Scientist: How does a binder cover a greasy helical patch when charged and polar side chains crowd its edges? That is the problem at this site on a putative toxin-antitoxin system toxin component, PIN family, from the DPANN group.

The target sequence is: MKVVLDTNVLVSATFWSVPSFQIMRLIDESKLELILSKDILIEYDFVVRSNEILDKITTMQQLAIAGAIQKILLKAKIIEPKIKLNVVKADPDDNIIIEAAVEGGADFIVSQDKHLTDLVAYGNIKILKPIEFLKILEREK

The starting minibinder, 90 residues long, is: DDEESEEELEEIIQLLLEINDLALQLVINSDEDNKPEIKKIIKMFRKLFDKFYNFKDSGGGGDDDDEEVMKKIIKYMKRLKRIIRRLRRQ

The predicted pose of the binder on its target:
């Protein structure tokens, strides 16, 4: 099962916020395959390195975040999409999520962004909030 | 001894943070041809990170054997930093 995480979901998981962190644990356990593009990774890097975050955390917390980043870099399938889409006209950043999902062959996009979740799906790719996605995974038991 | 160990501990922490940033930038900016080498570098960095974390978690830094371990970690991190900088030139 292959998944793309919206940048904000990925950031929330890095800072141990549930339910996003629960999804990241499944990726770390190799129960899910994370698809990332370089564009998503650039946005993620910008957020986690912001002074707003770094000024509020200790050096040991910075090391823990660095450890989380290393796990993402080792576990994710990192791609560079060649396609350009204009599905969400209001927000070009949402199109980079869809581009990664299409080119990476993802089964799901996990996002809290209303522009993405209002689509419900893109082709065979289902778009779900983190809580909804976890409920689907629990039913596989 | 304690002050020298504390300075080495701080140096290791700063190197870890710096190398993590360099590794992330290497992944962002690299071509597909370099992916196997980049993955090897991230694995090497993770091993050094885990070695330091285990050392720190066990209360290390208080005796001569611990100081020798810290000096080795610093040496390997500096080598890894040079490797990353070389690859970033493309």
């Amino acid at each position: 099962m292959k998944v793309v995480l919206d940048t904000n979901v990925l950031v929330s998981a890095t800072f141990w916020s549930v339910p996003s962190f629960q999804i990241m644990r499944l990726i770390d356990e190799s129960k899910l395959e994370l698809i990332l593009s370089k564009d998503i990774l650039i946005e993620y890097d910008f957020v986690v390195r912001s002074n707003e975050i770094l000024d509020k955390i200790t050096t040991m917390q910075q090391l823990a975040i660095a450890g989380a980043i290393q796990k993402i870099l080792l576990k994710a399938k990192i791609i560079e999409p060649k396609i350009k889409l204009n599905v969400v006209k209001a927000d070009p950043d949402d199109n980079i999520i869809i581009e990664a999902a299409v080119e990476g062959g993802a089964d799901f996009i996990v996002s809290q962004d209303k522009h993405l979740t209002d689509l419900v799906a893109y082709g065979n790719i289902k778009i779900l909030k983190p809580i909804e996605f976890l409920k689907i995974l629990e039913r596989e038991k | 001894d304690d002050e020298e160990s504390e300075e080495e501990l701080e140096e290791i922490i700063q190197l870890l943070l710096e190398i993590n940033d360099l590794a992330l930038q290497l992944v962002i900016n690299s071509d597909e041809d370099n992916k196997p080498e980049i993955k090897k570098i991230i694995k090497m960095f993770r091993k050094l990170f885990d070695k330091f974390y285990n050392f720190k978690d066990s209360g290390g830094g208080g005796d001569d054997d611990d100081e020798e371990v810290m000096k080795k970690i610093i040496k390997y991190m500096k080598r890894l930093k040079r490797i990353i900088r070389r690859l970033r030139r493309q």

Colleague: The structures and binding effects are all computed rather than measured, so they may be mistaken. The binder's first two helices cover the target's L41, L63, A66, I69, L73 and L74, beside its charged D45 and R49. Each step makes swaps in the incumbent, the best binder so far, and is compared with it.

Scientist: What comes of L to H at position 24 with F to M at position 49?

Colleague: Predicted binding is far weaker. Binder L24, on helix 1, nestles among target L41, D45, I69 and L73, while F49, on helix 2, covers target L63, G67 and Q70. The variant has no reliable placement. Either swap could disturb this largely nonpolar packing, and this step cannot separate them.

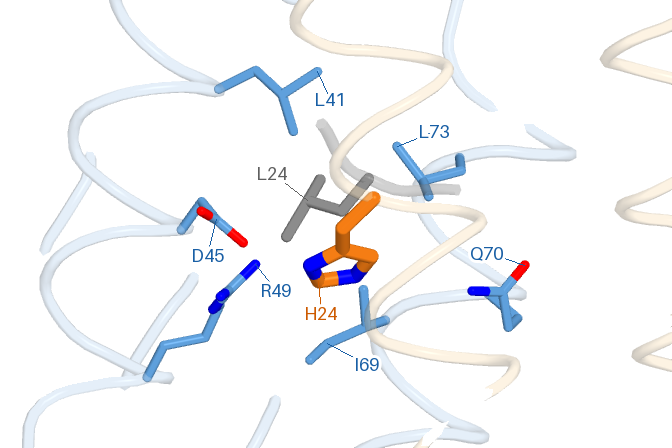
L to H at position 24, with the old side chain gray, the new one orange, and target residues including L41, I69 and L73 blue. These views use one predicted model apiece and draw its polar contacts as dashes; a bond that most other predictions lack is treated as absent in the text.

Scientist: And L to Q at position 17 with F to W at position 52?

Colleague: That ranks lower. Binder L17 rests against target Q62 and L63, whereas glutamine only grazes R49 and Q62. The binder's W52 sits against target L63 more fully than phenylalanine does, but perhaps that cannot offset the lost leucine packing.

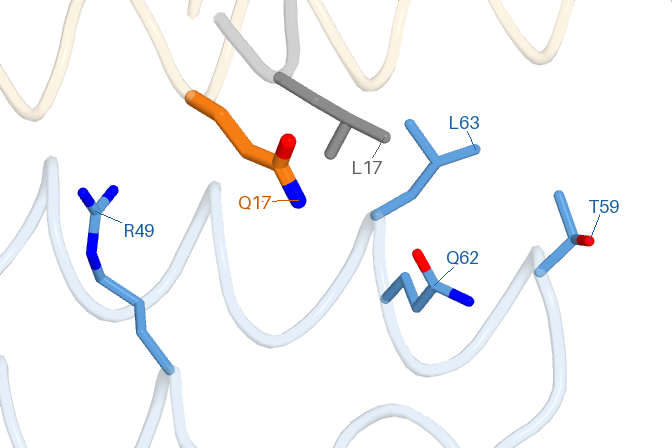
L to Q at position 17, near target R49, Q62 and L63.

Scientist: What about I to M at position 42 and F to A at position 45?

Colleague: Together they are predicted to be tolerated, without displacing the incumbent. On helix 2, methionine keeps isoleucine's contacts with target L73 and L74 and adds Q70. Alanine trades the ring's packing against target Q70 for a backbone hydrogen bond, so that ring seems dispensable in this pairing.

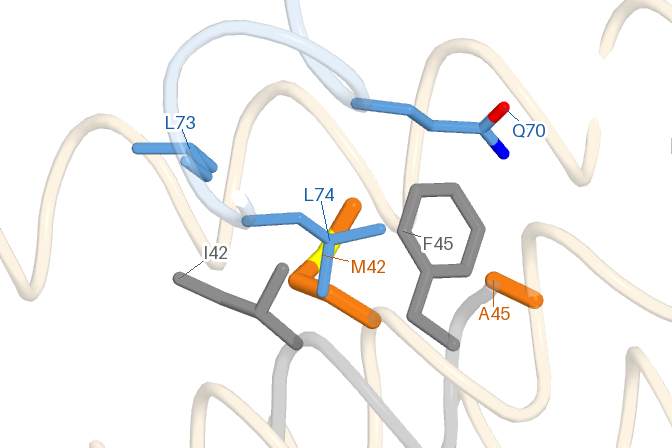
I to M at position 42 and F to A at position 45, with target Q70, L73 and L74.

Scientist: How do L to K at position 17 and N to E at position 20 fare?

Colleague: Predicted binding is about the same. Lysine gives up target L63 but hydrogen-bonds to Q62. Binder position 20 leaves target A66 for I69 and a salt bridge with R49. The new polar contacts may simply balance the lost packing, and neither swap is kept.

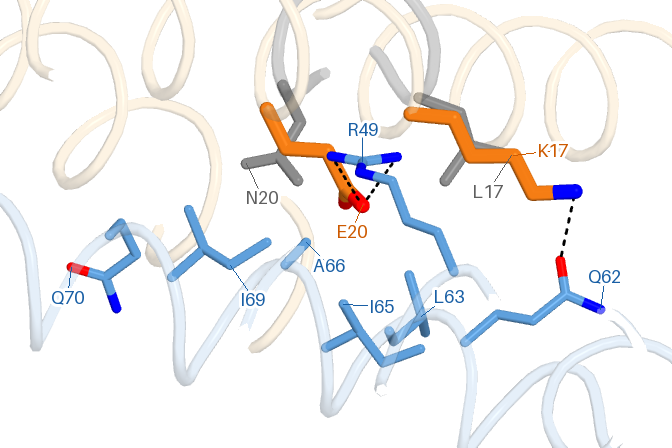
L to K at position 17 and N to E at position 20, near target R49, Q62 and I69.

Scientist: Take V to E at position 27 with F to V at position 49.

Colleague: That is a large predicted loss. Binder V27 normally touches target L41 and L73, and F49 spans target L63, G67 and Q70. No dependable arrangement emerges for the variant. A carboxylate among leucines is plausibly costly, though shrinking the ring may contribute.

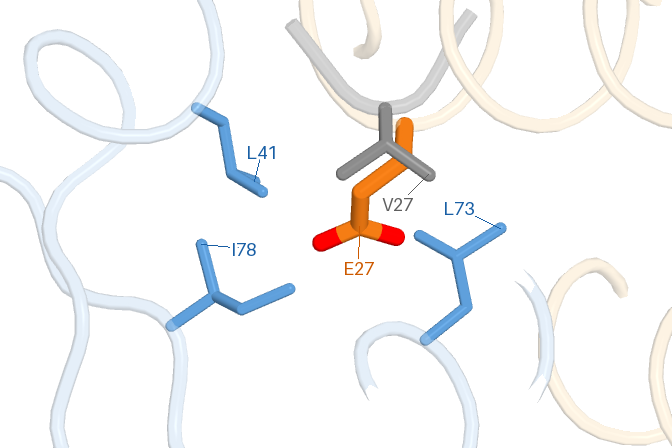
V to E at position 27, with target L41, L73 and I78.

Scientist: And V to Y at position 27 with F to T at position 49?

Colleague: It ranks about level, so the incumbent stays. Tyrosine keeps target L73 and reaches I78 in place of L41. Threonine replaces the ring's broad packing with a hydrogen bond to target Q70. Both positions can therefore change, although one swap might be compensating for the other.

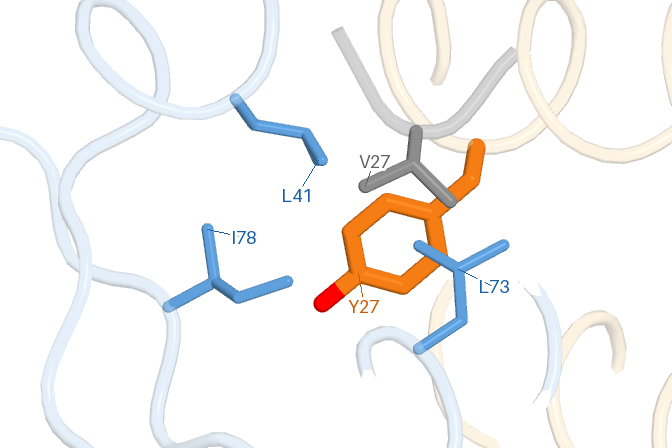
V to Y at position 27, with target L41, L73 and I78.

Scientist: What does L to W at position 24 do?

Colleague: It is predicted to diminish binding sharply, leaving the binder's placement uncertain. Tryptophan is hydrophobic but much larger than leucine, and probably cannot fit the space between target L41, D45, I69 and L73.

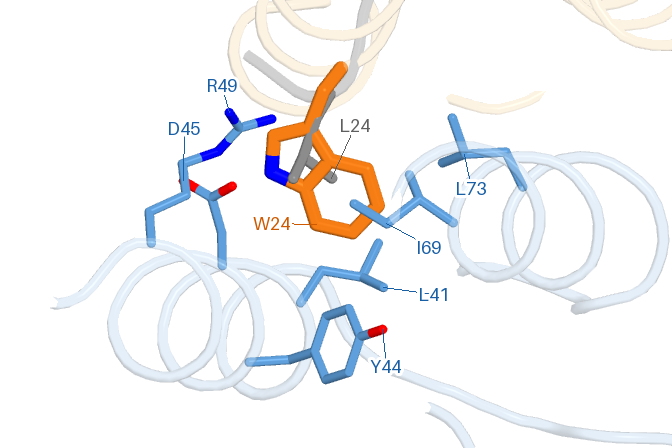
L to W at position 24, among target L41, D45, I69 and L73.

Scientist: What about D to E at position 21 with I to W at position 28?

Colleague: The pair ranks far lower. On helix 1, D21 forms a salt bridge with target R49, and I28 lies against target L41, I42 and D45. The variant's contacts cannot be trusted. Glutamate preserves the charge, which makes tryptophan's bulk a tempting explanation, but neither swap is isolated.

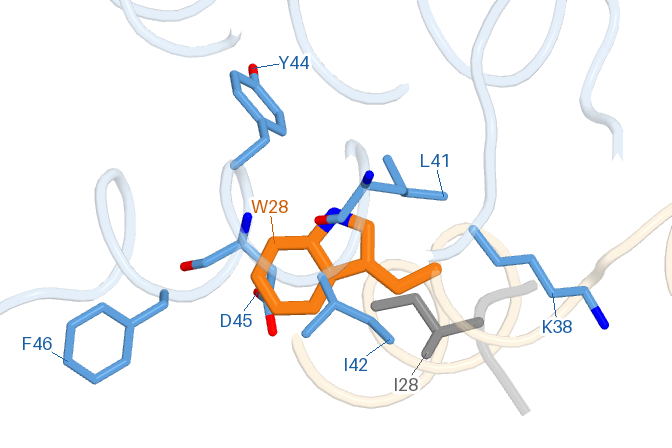
I to W at position 28, with the variant overlaid on the earlier design's pose, near target L41, I42 and D45.

Scientist: And L to H at position 24 by itself?

Colleague: It is predicted to be severely damaging, again with no convincing placement. This swap therefore suffices for a loss even with binder F49 intact. Histidine's flat, polar ring is presumably a poor substitute for leucine against target L41, I69 and L73.

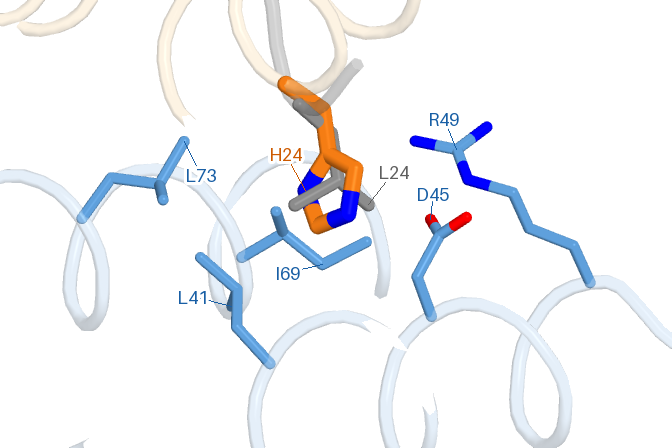
L to H at position 24, beside target L41, D45, I69 and L73.

Scientist: How about I to T at position 41 with I to M at position 42?

Colleague: Predicted binding hardly moves, and neither is carried forward. Binder position 41 makes no lasting target contact in either form. Methionine keeps target L74 but loses L73, again suggesting some latitude at binder position 42.

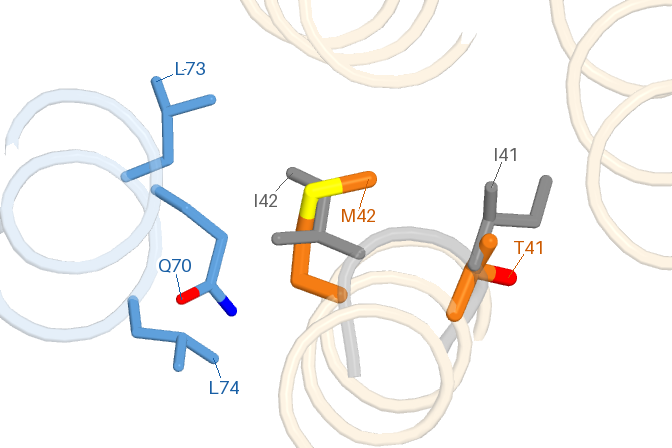
I to T at position 41 and I to M at position 42, with target Q70, L73 and L74.

Scientist: What follows from D to N at position 21?

Colleague: The ranking is essentially unchanged, as is the incumbent. Aspartate pairs with target R49 but sits near the negative D45. Asparagine removes that repulsion and swaps the salt bridge for a hydrogen bond to R49, effects that may cancel.

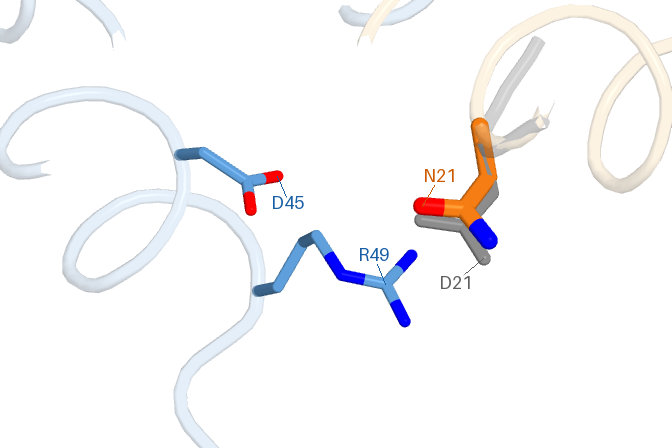
D to N at position 21, with target D45 and R49.

Scientist: And D to W at position 21?

Colleague: Predicted binding is weaker. Tryptophan leans on target R49 with neither a salt bridge nor a hydrogen bond, and binder L16, L24 and V27 each lose some packing. A compact polar partner seems to suit this arginine better.

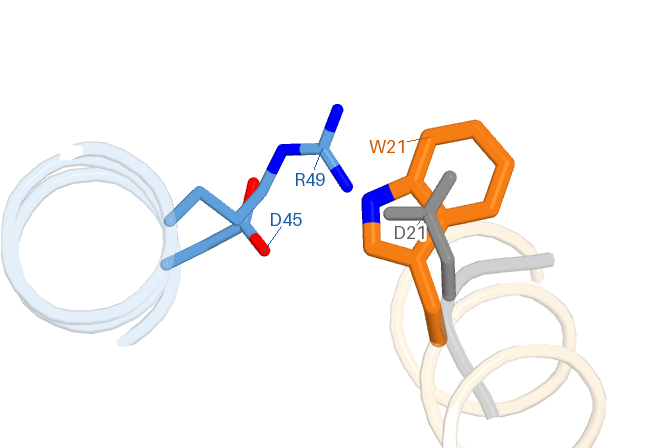
D to W at position 21, with target D45 and R49.

Scientist: What about I to L at position 28 with F to L at position 52?

Colleague: The predicted loss is large, and the variant cannot be placed with confidence. Binder I28 meets target L41, I42 and D45, while F52 only brushes target L63. Isoleucine's branching may matter, but the paired swap leaves that unproven.

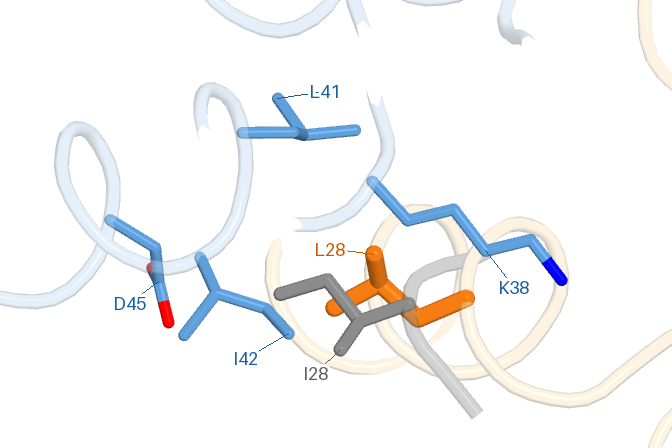
I to L at position 28, with target K38, L41, I42 and D45.

Scientist: How do N to S at position 20 and R to N at position 79 fare?

Colleague: Predicted binding is far stronger, and this becomes the incumbent. Serine keeps asparagine's contact with target A66 and adds I69. Binder Q14 gains a hydrogen bond to target Q62, and binder L17 and V27 reach target I65 and I78 respectively, although some other packing goes. A smaller residue may let helix 1 settle more snugly. Position 79, on helix 3, has no persistent target contact before or after, but the credit belongs to the pair.

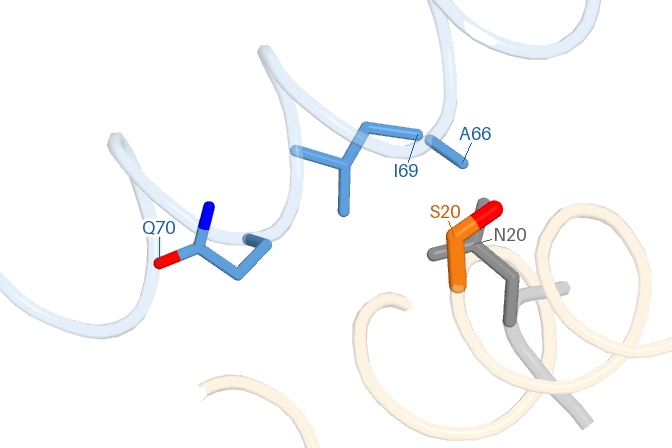
N to S at position 20, with target A66, I69 and Q70.

Scientist: From there, what does F to L at position 49 do?

Colleague: It ranks lower. In this incumbent the ring covers target L63, A66 and G67, whereas leucine touches A66 and Q70. Alanine and glycine leave a shallow surface that may suit a flat ring, though the earlier pair containing threonine shows that a ring is not always required.

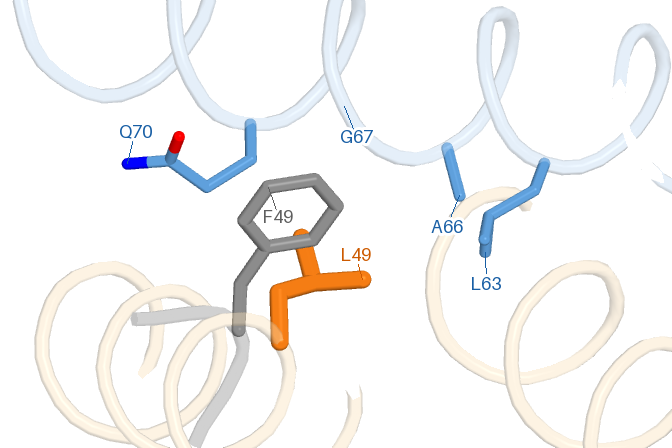
F to L at position 49, with target L63, A66, G67 and Q70.

Scientist: And L to V at position 17 with F to I at position 52?

Colleague: They are predicted to diminish binding. The shorter valine keeps target Q62 but loses I65, and isoleucine drops the packing that binder F52 now makes against target L63. Hydrogen bonds to target Q62 and Q70 also disappear. Reduced reach at either position could be responsible.

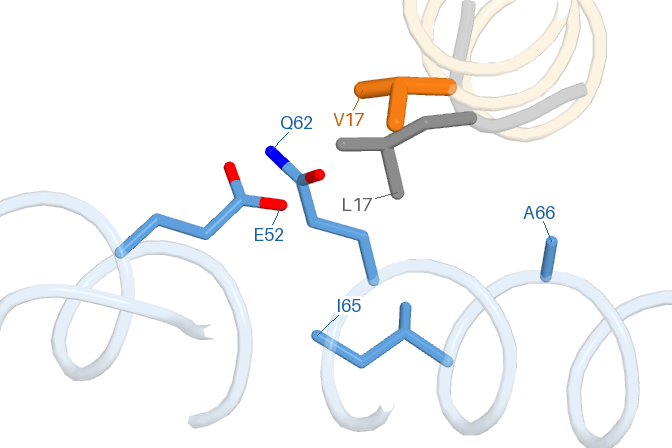
L to V at position 17, near target Q62, I65 and A66.

Scientist: What comes of Y to Q at position 76?

Colleague: It is predicted to boost binding, and it joins the incumbent. Neither residue at this helix 3 position touches the target steadily, and binder L24 loses its contact with target L73. The contacts do not explain the gain.

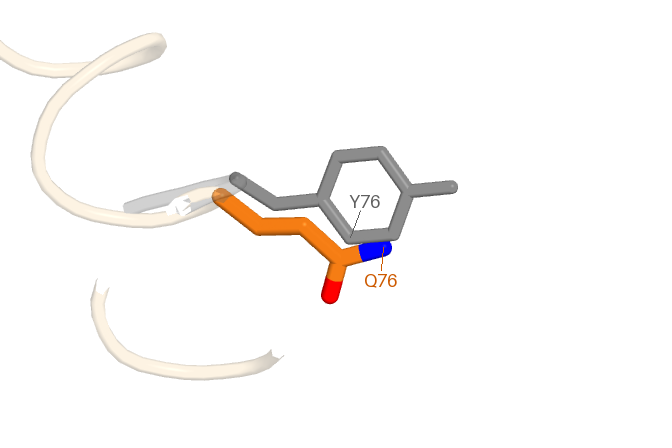
Y to Q at position 76, with no target residue near enough to draw.

Scientist: Which design is best overall?

Colleague: The one carrying N to S at position 20, Y to Q at position 76 and R to N at position 79. It ranks far higher than the start, with a confidently predicted interface.

Its sequence is: DDEESEEELEEIIQLLLEISDLALQLVINSDEDNKPEIKKIIKMFRKLFDKFYNFKDSGGGGDDDDEEVMKKIIKQMKNLKRIIRRLRRQ

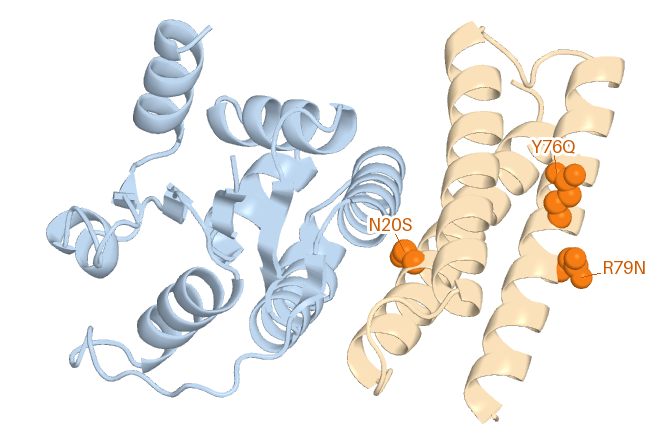
The whole final complex, with the target pale blue, the binder pale orange and side chains that differ from the start as orange spheres.

Scientist: So what does this target want from a binder?

Colleague: The predictions favor closely fitted hydrophobic side chains with polar partners alongside. On helix 1, that means L24 against target D45 and I69, I28 against target L41 and I42, V27 against target L73 and I78, and L17 reaching target I65. A small S20 beside target A66 looks favorable, though its evidence is shared with N79. Position 21 suits aspartate or asparagine facing target R49.

On helix 2, they favor isoleucine or methionine at 42 against target L74, F49 over target A66 and G67, and F52 against target L63. Binder R46 adds a salt bridge to target D28 and a hydrogen bond to Q70.

They argue most clearly against histidine or tryptophan at binder position 24, then tryptophan at 21 and leucine at 49. Glutamate at 27 and replacements for I28 also look risky, although that evidence comes only from paired swaps.